Editing a nanobody against an EthD family reductase

The target was an EthD family reductase from Actinomycetes.

Target sequence: MYDIFVLYQRPEDQEDFDKHYRTVHAPLVEAMPLVREFTWGPVAGAGDGTPYLVARMTYATQDDAERSLSSPEGQAAVADLGSFAGAGVLILNSVRTSTWQR

Starting nanobody, with both chains numbered sequentially rather than by an antibody scheme: QVQLQESGGGLVQAGGSLRLSCAASGHTFFLLTIGWFRQAPGKEREFVGAIELGSDSTSYADSVKDRFTISRDNAKNTVYLEMNNLKPEDTAVYYCAASQRMGFDTSRERLYDYWGQGTQVTVSS

Co-folded model of the target and the binder:
Amino acid sequence: MYDIFVLYQRPEDQEDFDKHYRTVHAPLVEAMPLVREFTWGPVAGAGDGTPYLVARMTYATQDDAERSLSSPEGQAAVADLGSFAGAGVLILNSVRTSTWQR
Amino acid sequence: QVQLQESGGGLVQAGGSLRLSCAASGHTFFLLTIGWFRQAPGKEREFVGAIELGSDSTSYADSVKDRFTISRDNAKNTVYLEMNNLKPEDTAVYYCAASQRMGFDTSRERLYDYWGQGTQVTVSS
């Protein structure tokens, strides 16, 4: 499994951020091909450098992630970041190891 | 684990043009910020320009703003630095650099975690 994490810095207007994310951004991500799982939620804590919201997209492979993001739907989702994520975004890619589940 | 390779450097007469290429691999290209920096002999490395590939936002140092243009080819995972009206003071090693951060000050070297090995540009009088 190949995960893309998106870590959003705290916006100046959290209510506007939340509304846009839920009503515009999340639907754009949900339209992307090859995504196996998409989850997002608020980050606990308030320390310096603590992200505001974290999202995770899961793919079967890195190749699938690259194809998904280069698609028209992927390009539309990435372009939308400029509409609401002006405080900054960090993007992480990870090959996930799974050892145990309940 | 972004890997970057610059190419396209060389010797050119003042007033001439060159196009540098920065090929990126090992990460999702569309999510990168690509910056161009240069270092002349005996000087500190300085910002030239950058592109946030997700937003298509570009920025340039004042000294090059009217002469240099950054463009991209998504199919080749490549960013270009098109340099026009070159001057002897543009002589330097040119580096491309990559960041997984968007929405930050692209002129800061500390933003960039991945660097190419550089390509020499020499502008003769």
């Amino acid at each position: 499994m190949y995960d893309i994490f998106v870590l959003y810095q705290r916006p100046e207007d959290q209510e506007d951020f939340d509304k846009h994310y839920r009503t515009v951004h999340a639907p754009l991500v949900e339209a992307m091909p090859l995504v196996r799982e998409f989850t997002w939620g608020p980050v606990a804590g308030a320390g310096d450098g603590t992200p505001y919201l974290v999202a995770r997209m899961t793919y079967a492979t890195q190749d699938d992630a690259e194809r998904s993001l280069s698609s028209p739907e992927g390009q539309a989702a990435v372009a939308d970041l400029g509409s609401f994520a002006g405080a900054g975004v960090l993007i992480l890619n990870s090959v996930r190891t799974s050892t145990w589940q309940r | 684990q972004v890997q970057l390779q610059e190419s396209g450097g060389g010797l050119v007469q003042a007033g001439g043009s060159l196009r540098l290429s920065c090929a990126a691999s090992g990460h999702t290209f569309f999510l990168l910020t690509i910056g161009w920096f240069r270092q002349a002999p005996g000087k500190e490395r300085e910002f030239v320009g950058a592109i946030e590939l997700g937003s298509d936002s570009t920025s340039y140092a004042d000294s090059v703003k009217d002469r240099f243009t950054i463009s991209r080819d998504n199919a080749k995972n490549t960013v270009y630095l098109e340099m026009n009206n070159l001057k002897p003071e543009d002589t330097a090693v040119y580096y491309c650099a990559a960041s997984q951060r968007m929405g930050f000050d692209t002129s800061r070297e500390r933003l960039y975690d991945y660097w190419g090995q550089g390509t020499q540009v020499t502008v003769s009088s």

All structures and binding outcomes described here were computed predictions, not measurements.

1. The CDR1 edits p.Thr28Gln/p.Phe30Glu were predicted to weaken binding greatly relative to the starting design, which remained the reference. Binder Thr28 had rested against target Glu66 and Leu69, and binder Phe30 against target Gln75. The variant could not be placed reliably, so its contacts were unknown. Replacing a ring with an acid near target Glu66 may have been unfavorable.

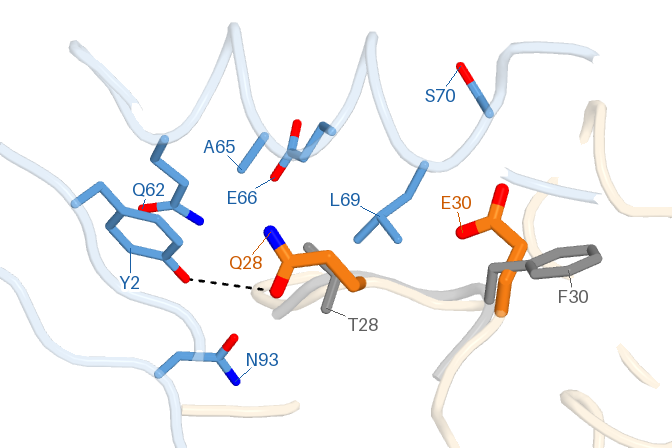
Edits p.Thr28Gln/p.Phe30Glu, with old side chains gray, new ones orange, and target residues including Glu66 and Leu69 blue. Each close-up shows one of several predicted models, with close polar atoms joined by dashes; the text follows the consensus of the predictions, so the two can differ.

2. With p.Leu31Trp/p.Gly54Val, predicted affinity fell sharply. In CDR1, Leu31 had sat against the target's hydrophobic Leu69, Val78 and Ile91, while Gly54 in CDR2 grazed target Val78 and Ala79. No dependable complex emerged. Tryptophan may have been too large for the leucine's space, though valine could also have contributed.

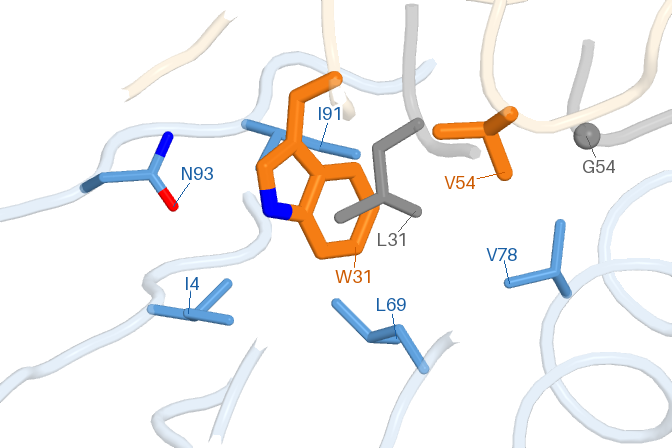
Edits p.Leu31Trp/p.Gly54Val with target Leu69, Val78 and Ile91.

3. The pair p.Thr28His/p.Gln100Val was inferior by the score. Binder His28 hydrogen-bonded to target Tyr2 and met Ile4, Ala65 and Leu69. In CDR3, Val100 kept the backbone-to-backbone hydrogen bond with target Ile91 but lost glutamine's additional bond to that backbone. The broader CDR1 contacts brought no net gain.

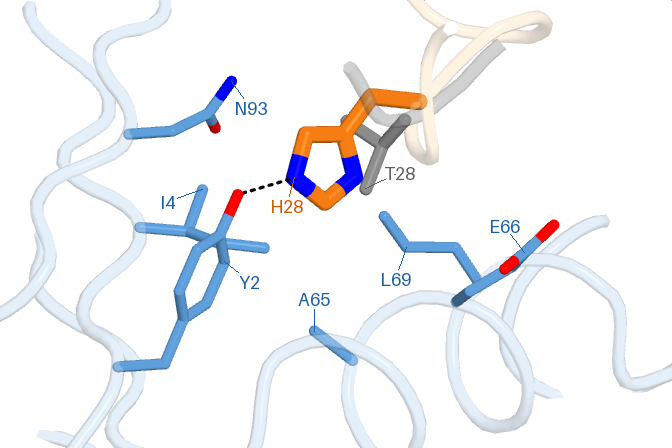
Edit p.Thr28His with target Tyr2, Ile4, Ala65 and Leu69.

4. Predicted affinity fell with p.Phe30Leu/p.Gly103Asp. Binder residue 30 exchanged target Gln75 for Leu69 and Ser70. In CDR3, Gly103 had brushed target Gly86 and Gly88, whereas aspartate found no consistent partner, and binder Phe104 lost target Gln9. An unpaired charge may have disturbed the loop's fit.

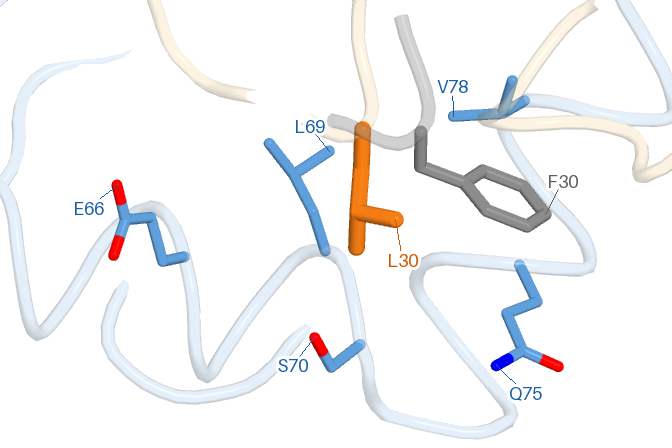
Edit p.Phe30Leu with target Leu69, Ser70 and Gln75.

5. After p.Phe30Leu/p.Gln100Gly, predicted affinity was essentially unchanged, and the reference stayed. Binder Leu30 touched target Leu69, and binder Gly100 retained the backbone pairing with target Ile91. Unless the edits offset each other, neither original side chain was essential, which cast suspicion on the aspartate in trial 4.

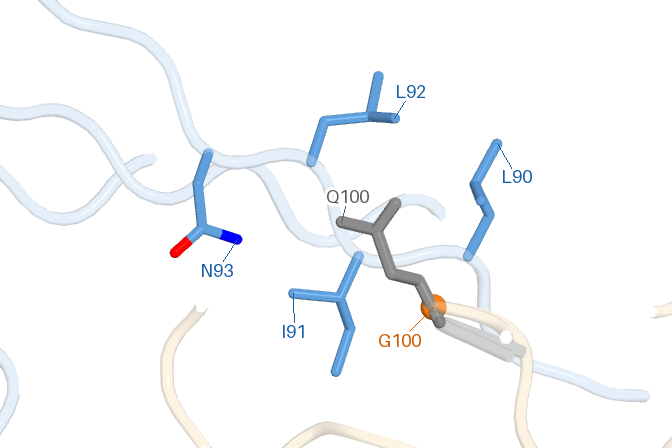
Edit p.Gln100Gly with target Leu90, Ile91, Leu92 and Asn93.

6. The combination p.Gly54Trp/p.Gln100Leu was predicted to weaken binding. It put a large ring where binder Gly54 had skimmed target Val78 and Ala79, and removed the amide that bonded to target Ile91. Crowding at CDR2 was plausible, but the modelled arrangement was too uncertain to show it.

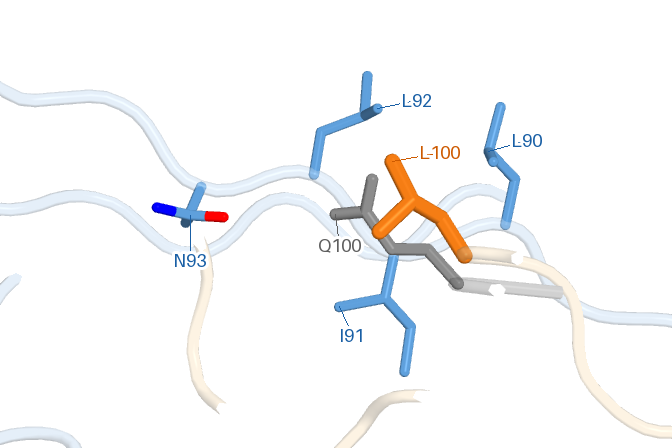
Edit p.Gln100Leu with the target stretch from Leu90 to Asn93.

7. The edits p.His27Arg/p.Phe104Trp proved inferior by the score. In CDR1, His27 had hydrogen-bonded to target Asn93; arginine instead met target Gln62 and formed a salt bridge with Glu66. Binder Trp104 kept target Gln9 and Gly88 and added Val89, but binder Gln100 lost its side-chain bond to target Ile91. The new contacts may have cost some fit elsewhere.

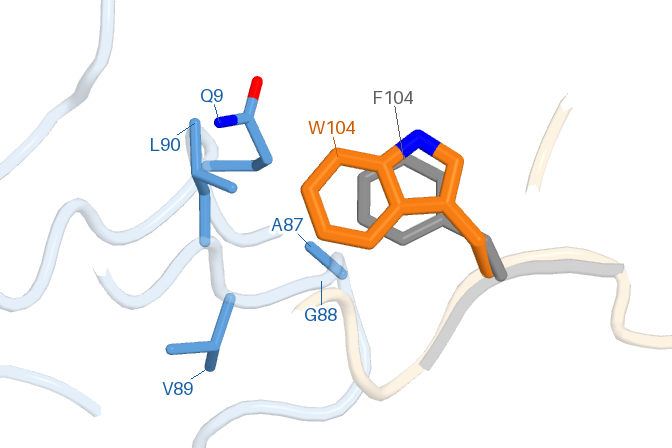
Edit p.Phe104Trp with target Gln9, Gly88 and Val89.

8. With p.Leu31Asn/p.Gln100Glu, predicted affinity fell steeply, and no trustworthy placement was found. Asparagine was probably too polar for the target's Leu69, Val78 and Ile91 patch, and a charged glutamate side chain could not donate glutamine's hydrogen bond to target Ile91. The two effects could not be separated.

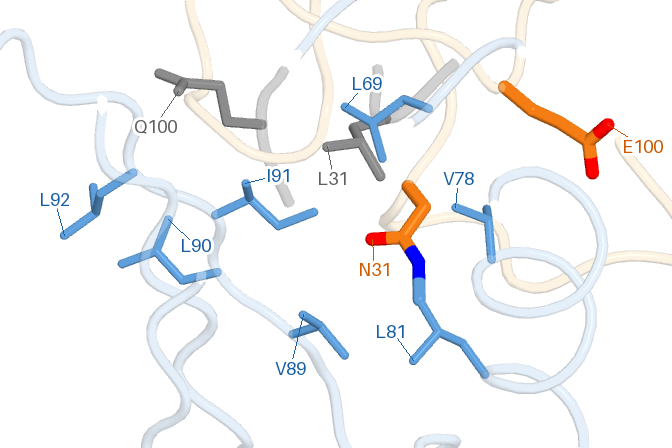
Edits p.Leu31Asn/p.Gln100Glu with target Leu69, Val78 and Ile91.

9. The pair p.Phe30Thr/p.Gln100Tyr was predicted to strengthen binding greatly and became the reference. Binder Tyr100 preserved the backbone bond with target Ile91 and also lay against that residue, while binder Thr30 only grazed target Leu69 and Val78. Binder His27 stopped leaning on target Asn93 and gained a hydrogen bond to Gln62. Covering a hydrophobic strand residue with a ring plausibly helped, although the smaller residue at binder position 30 may also have let CDR1 settle.

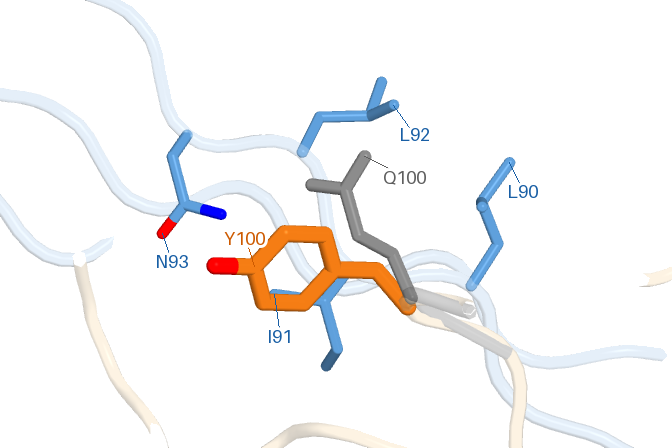
Edit p.Gln100Tyr with target Leu90, Ile91 and Asn93.

10. Against this reference, p.Tyr100His/p.Gly103Asn was inferior by the score. Binder His100 kept only the backbone bond with target Ile91, while binder Asn103 bonded to the backbone of target Leu81 and Ala85. CDR1 contacts changed too, with target Gln62 lost by binder His27 and target Val78 by binder Leu31. The added hydrogen bonds apparently did not repay the lost packing.

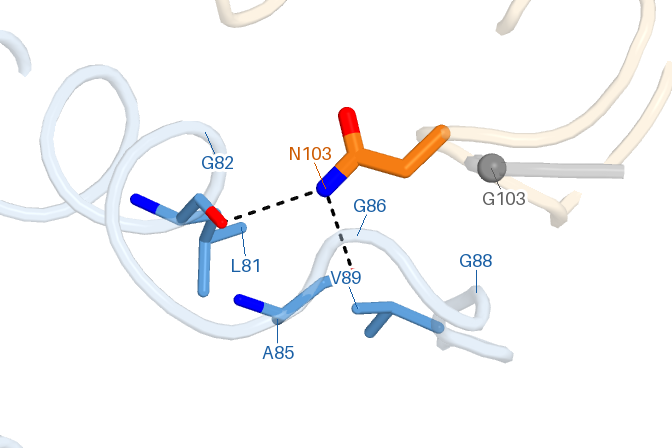
Edit p.Gly103Asn with target Leu81, Ala85 and Gly86.

11. The edits p.Gly54His/p.Arg101His were predicted to weaken binding substantially. Binder His54 made only glancing contact with target Val78, and His101 in CDR3 lay against target Leu90 as arginine had. Such similar contacts did not explain so large a drop.

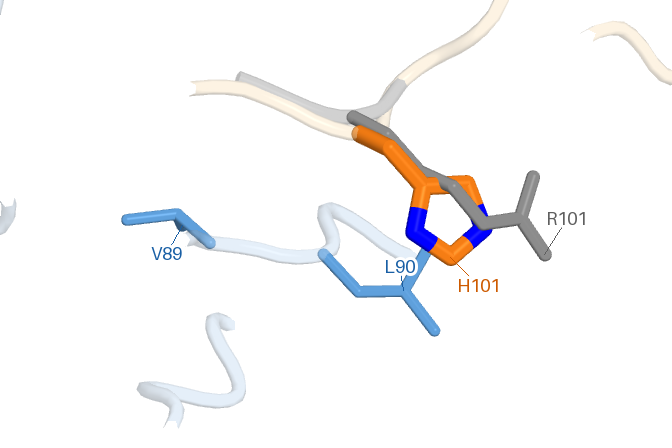
Edit p.Arg101His with target Val89 and Leu90.

12. Following p.Arg101Tyr/p.Phe104Leu, predicted affinity fell markedly. Binder Tyr101 still met target Leu90, but binder Leu104 retained only target Gly88, where phenylalanine had also reached Gln9 and Val89. Reduced coverage may have mattered. Together with trial 11, the result also hinted at a role for arginine's length or charge.

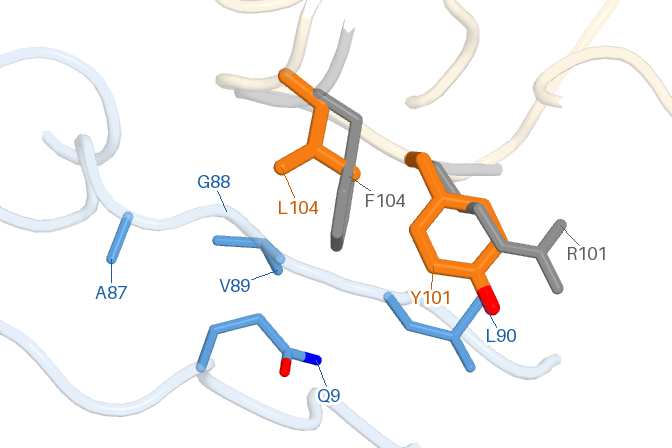
Edits p.Arg101Tyr/p.Phe104Leu with target Gln9, Gly88, Val89 and Leu90.

13. The combination p.Thr30Trp/p.Tyr100Trp was far inferior by the score. Binder Trp30 reached target Ser70, and binder Trp100 kept both interactions with target Ile91 while adding Asn93. The contacts offered no clear cause, though two bulky indoles may have been hard to accommodate.

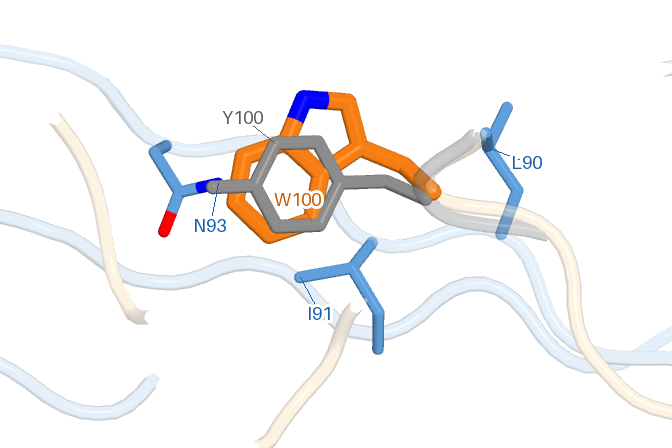
Edit p.Tyr100Trp with target Leu90, Ile91 and Asn93.

14. With p.Gly103Leu/p.Phe104Arg, predicted affinity fell. Binder Leu103 met target Leu81, Gly82 and Ala85, whereas glycine had skimmed the adjoining loop. Binder Arg104 bonded to the backbone of target Ala87 and kept Gly88, but gave up Gln9 and Val89. Losing either glycine's flexibility or the flat ring could have been responsible.

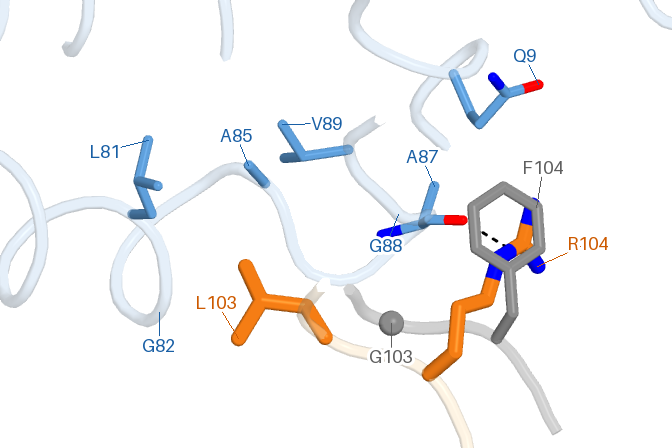
Edits p.Gly103Leu/p.Phe104Arg with target Leu81, Ala85, Ala87 and Gly88.

15. The pair p.Gly26Asn/p.Ser55Asp was superior by the score and became the reference. In CDR1, Asn26 lost glycine's faint contact with target Glu66; in CDR2, Asp55 brushed target Gly82, where serine had lacked a stable partner. The nanobody shifted, bringing its Phe29 against target Tyr2, Gln62 and Ala65, while its Thr28 let go of target Leu69 and Asn93. With so little direct contact, the edits probably acted through this repositioning.

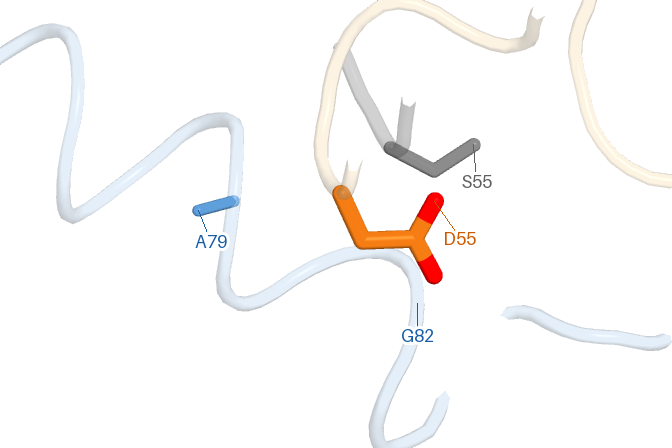
Edit p.Ser55Asp with target Ala79 and Gly82.

16. With p.Phe29Tyr/p.Gly54Pro, predicted affinity rose, and both edits were kept. Binder Tyr29 retained target Glu66 and Leu69, trading Tyr2, Gln62 and Ala65 for Ser70. Binder Pro54 nestled against target Val78, Ala79 and Leu81, a surface glycine had hardly reached, and binder His27 gained a hydrogen bond to target Glu66. Proline's compact ring may have filled this nonpolar spot while stiffening CDR2, though its contribution was not isolated.

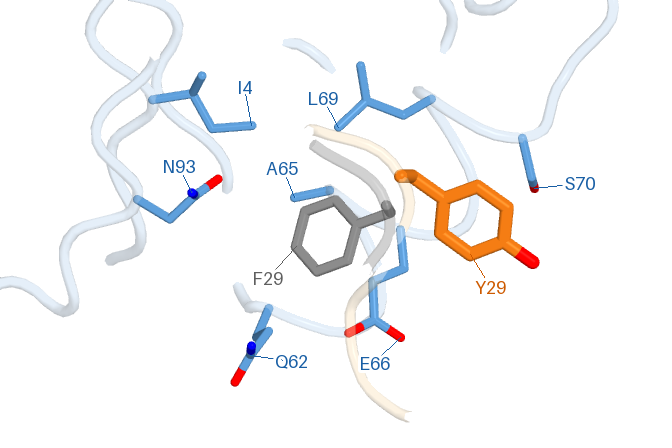
Edit p.Phe29Tyr with target Glu66, Leu69 and Ser70.

The best design carried p.Gly26Asn/p.Phe29Tyr/p.Phe30Thr/p.Gly54Pro/p.Ser55Asp/p.Gln100Tyr. It was far superior to the start by the score, with a confidently modelled interface.

Final sequence: QVQLQESGGGLVQAGGSLRLSCAASNHTYTLLTIGWFRQAPGKEREFVGAIELPDDSTSYADSVKDRFTISRDNAKNTVYLEMNNLKPEDTAVYYCAASYRMGFDTSRERLYDYWGQGTQVTVSS

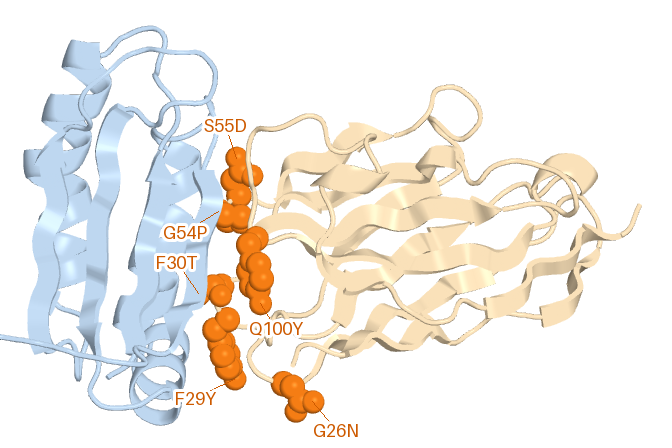
The final complex, with the target pale blue, the binder pale orange, and side chains that differ from the start as orange spheres.

For this target, the predictions favored a CDR3 paired with the target strand, through backbone bonds from binder Tyr100 and Met102 to target Ile91 and Val89, respectively. Tyrosine was the residue at position 100 in the best designs, although its packing on target Ile91 was absent from the final model. They also favored keeping binder Arg101 against target Leu90, glycine at binder position 103, and the ring of binder Phe104 across target Gln9, Gly88 and Val89.

Along the target helices, the preferred binder offered a hydrogen-bonding His27 to target Gln62 and Glu66, an aromatic Tyr29 to target Leu69, a compact Pro54 to target Val78, Ala79 and Leu81, and Asp55 to target Gly82. Its small, polar Thr30 ended up bonded to target Asn93, and its hydrophobic Leu32, rather than Leu31, covered target Ile91 along with Leu81 and Val89.

The predictions disfavored designs that replaced binder Leu31, Arg101, Gly103 or Phe104, put valine, histidine or tryptophan at position 54, or introduced tryptophan anywhere else it was tried. Because edits came in pairs, these single-position preferences remained inferences, and extra contacts alone were a poor guide to predicted affinity.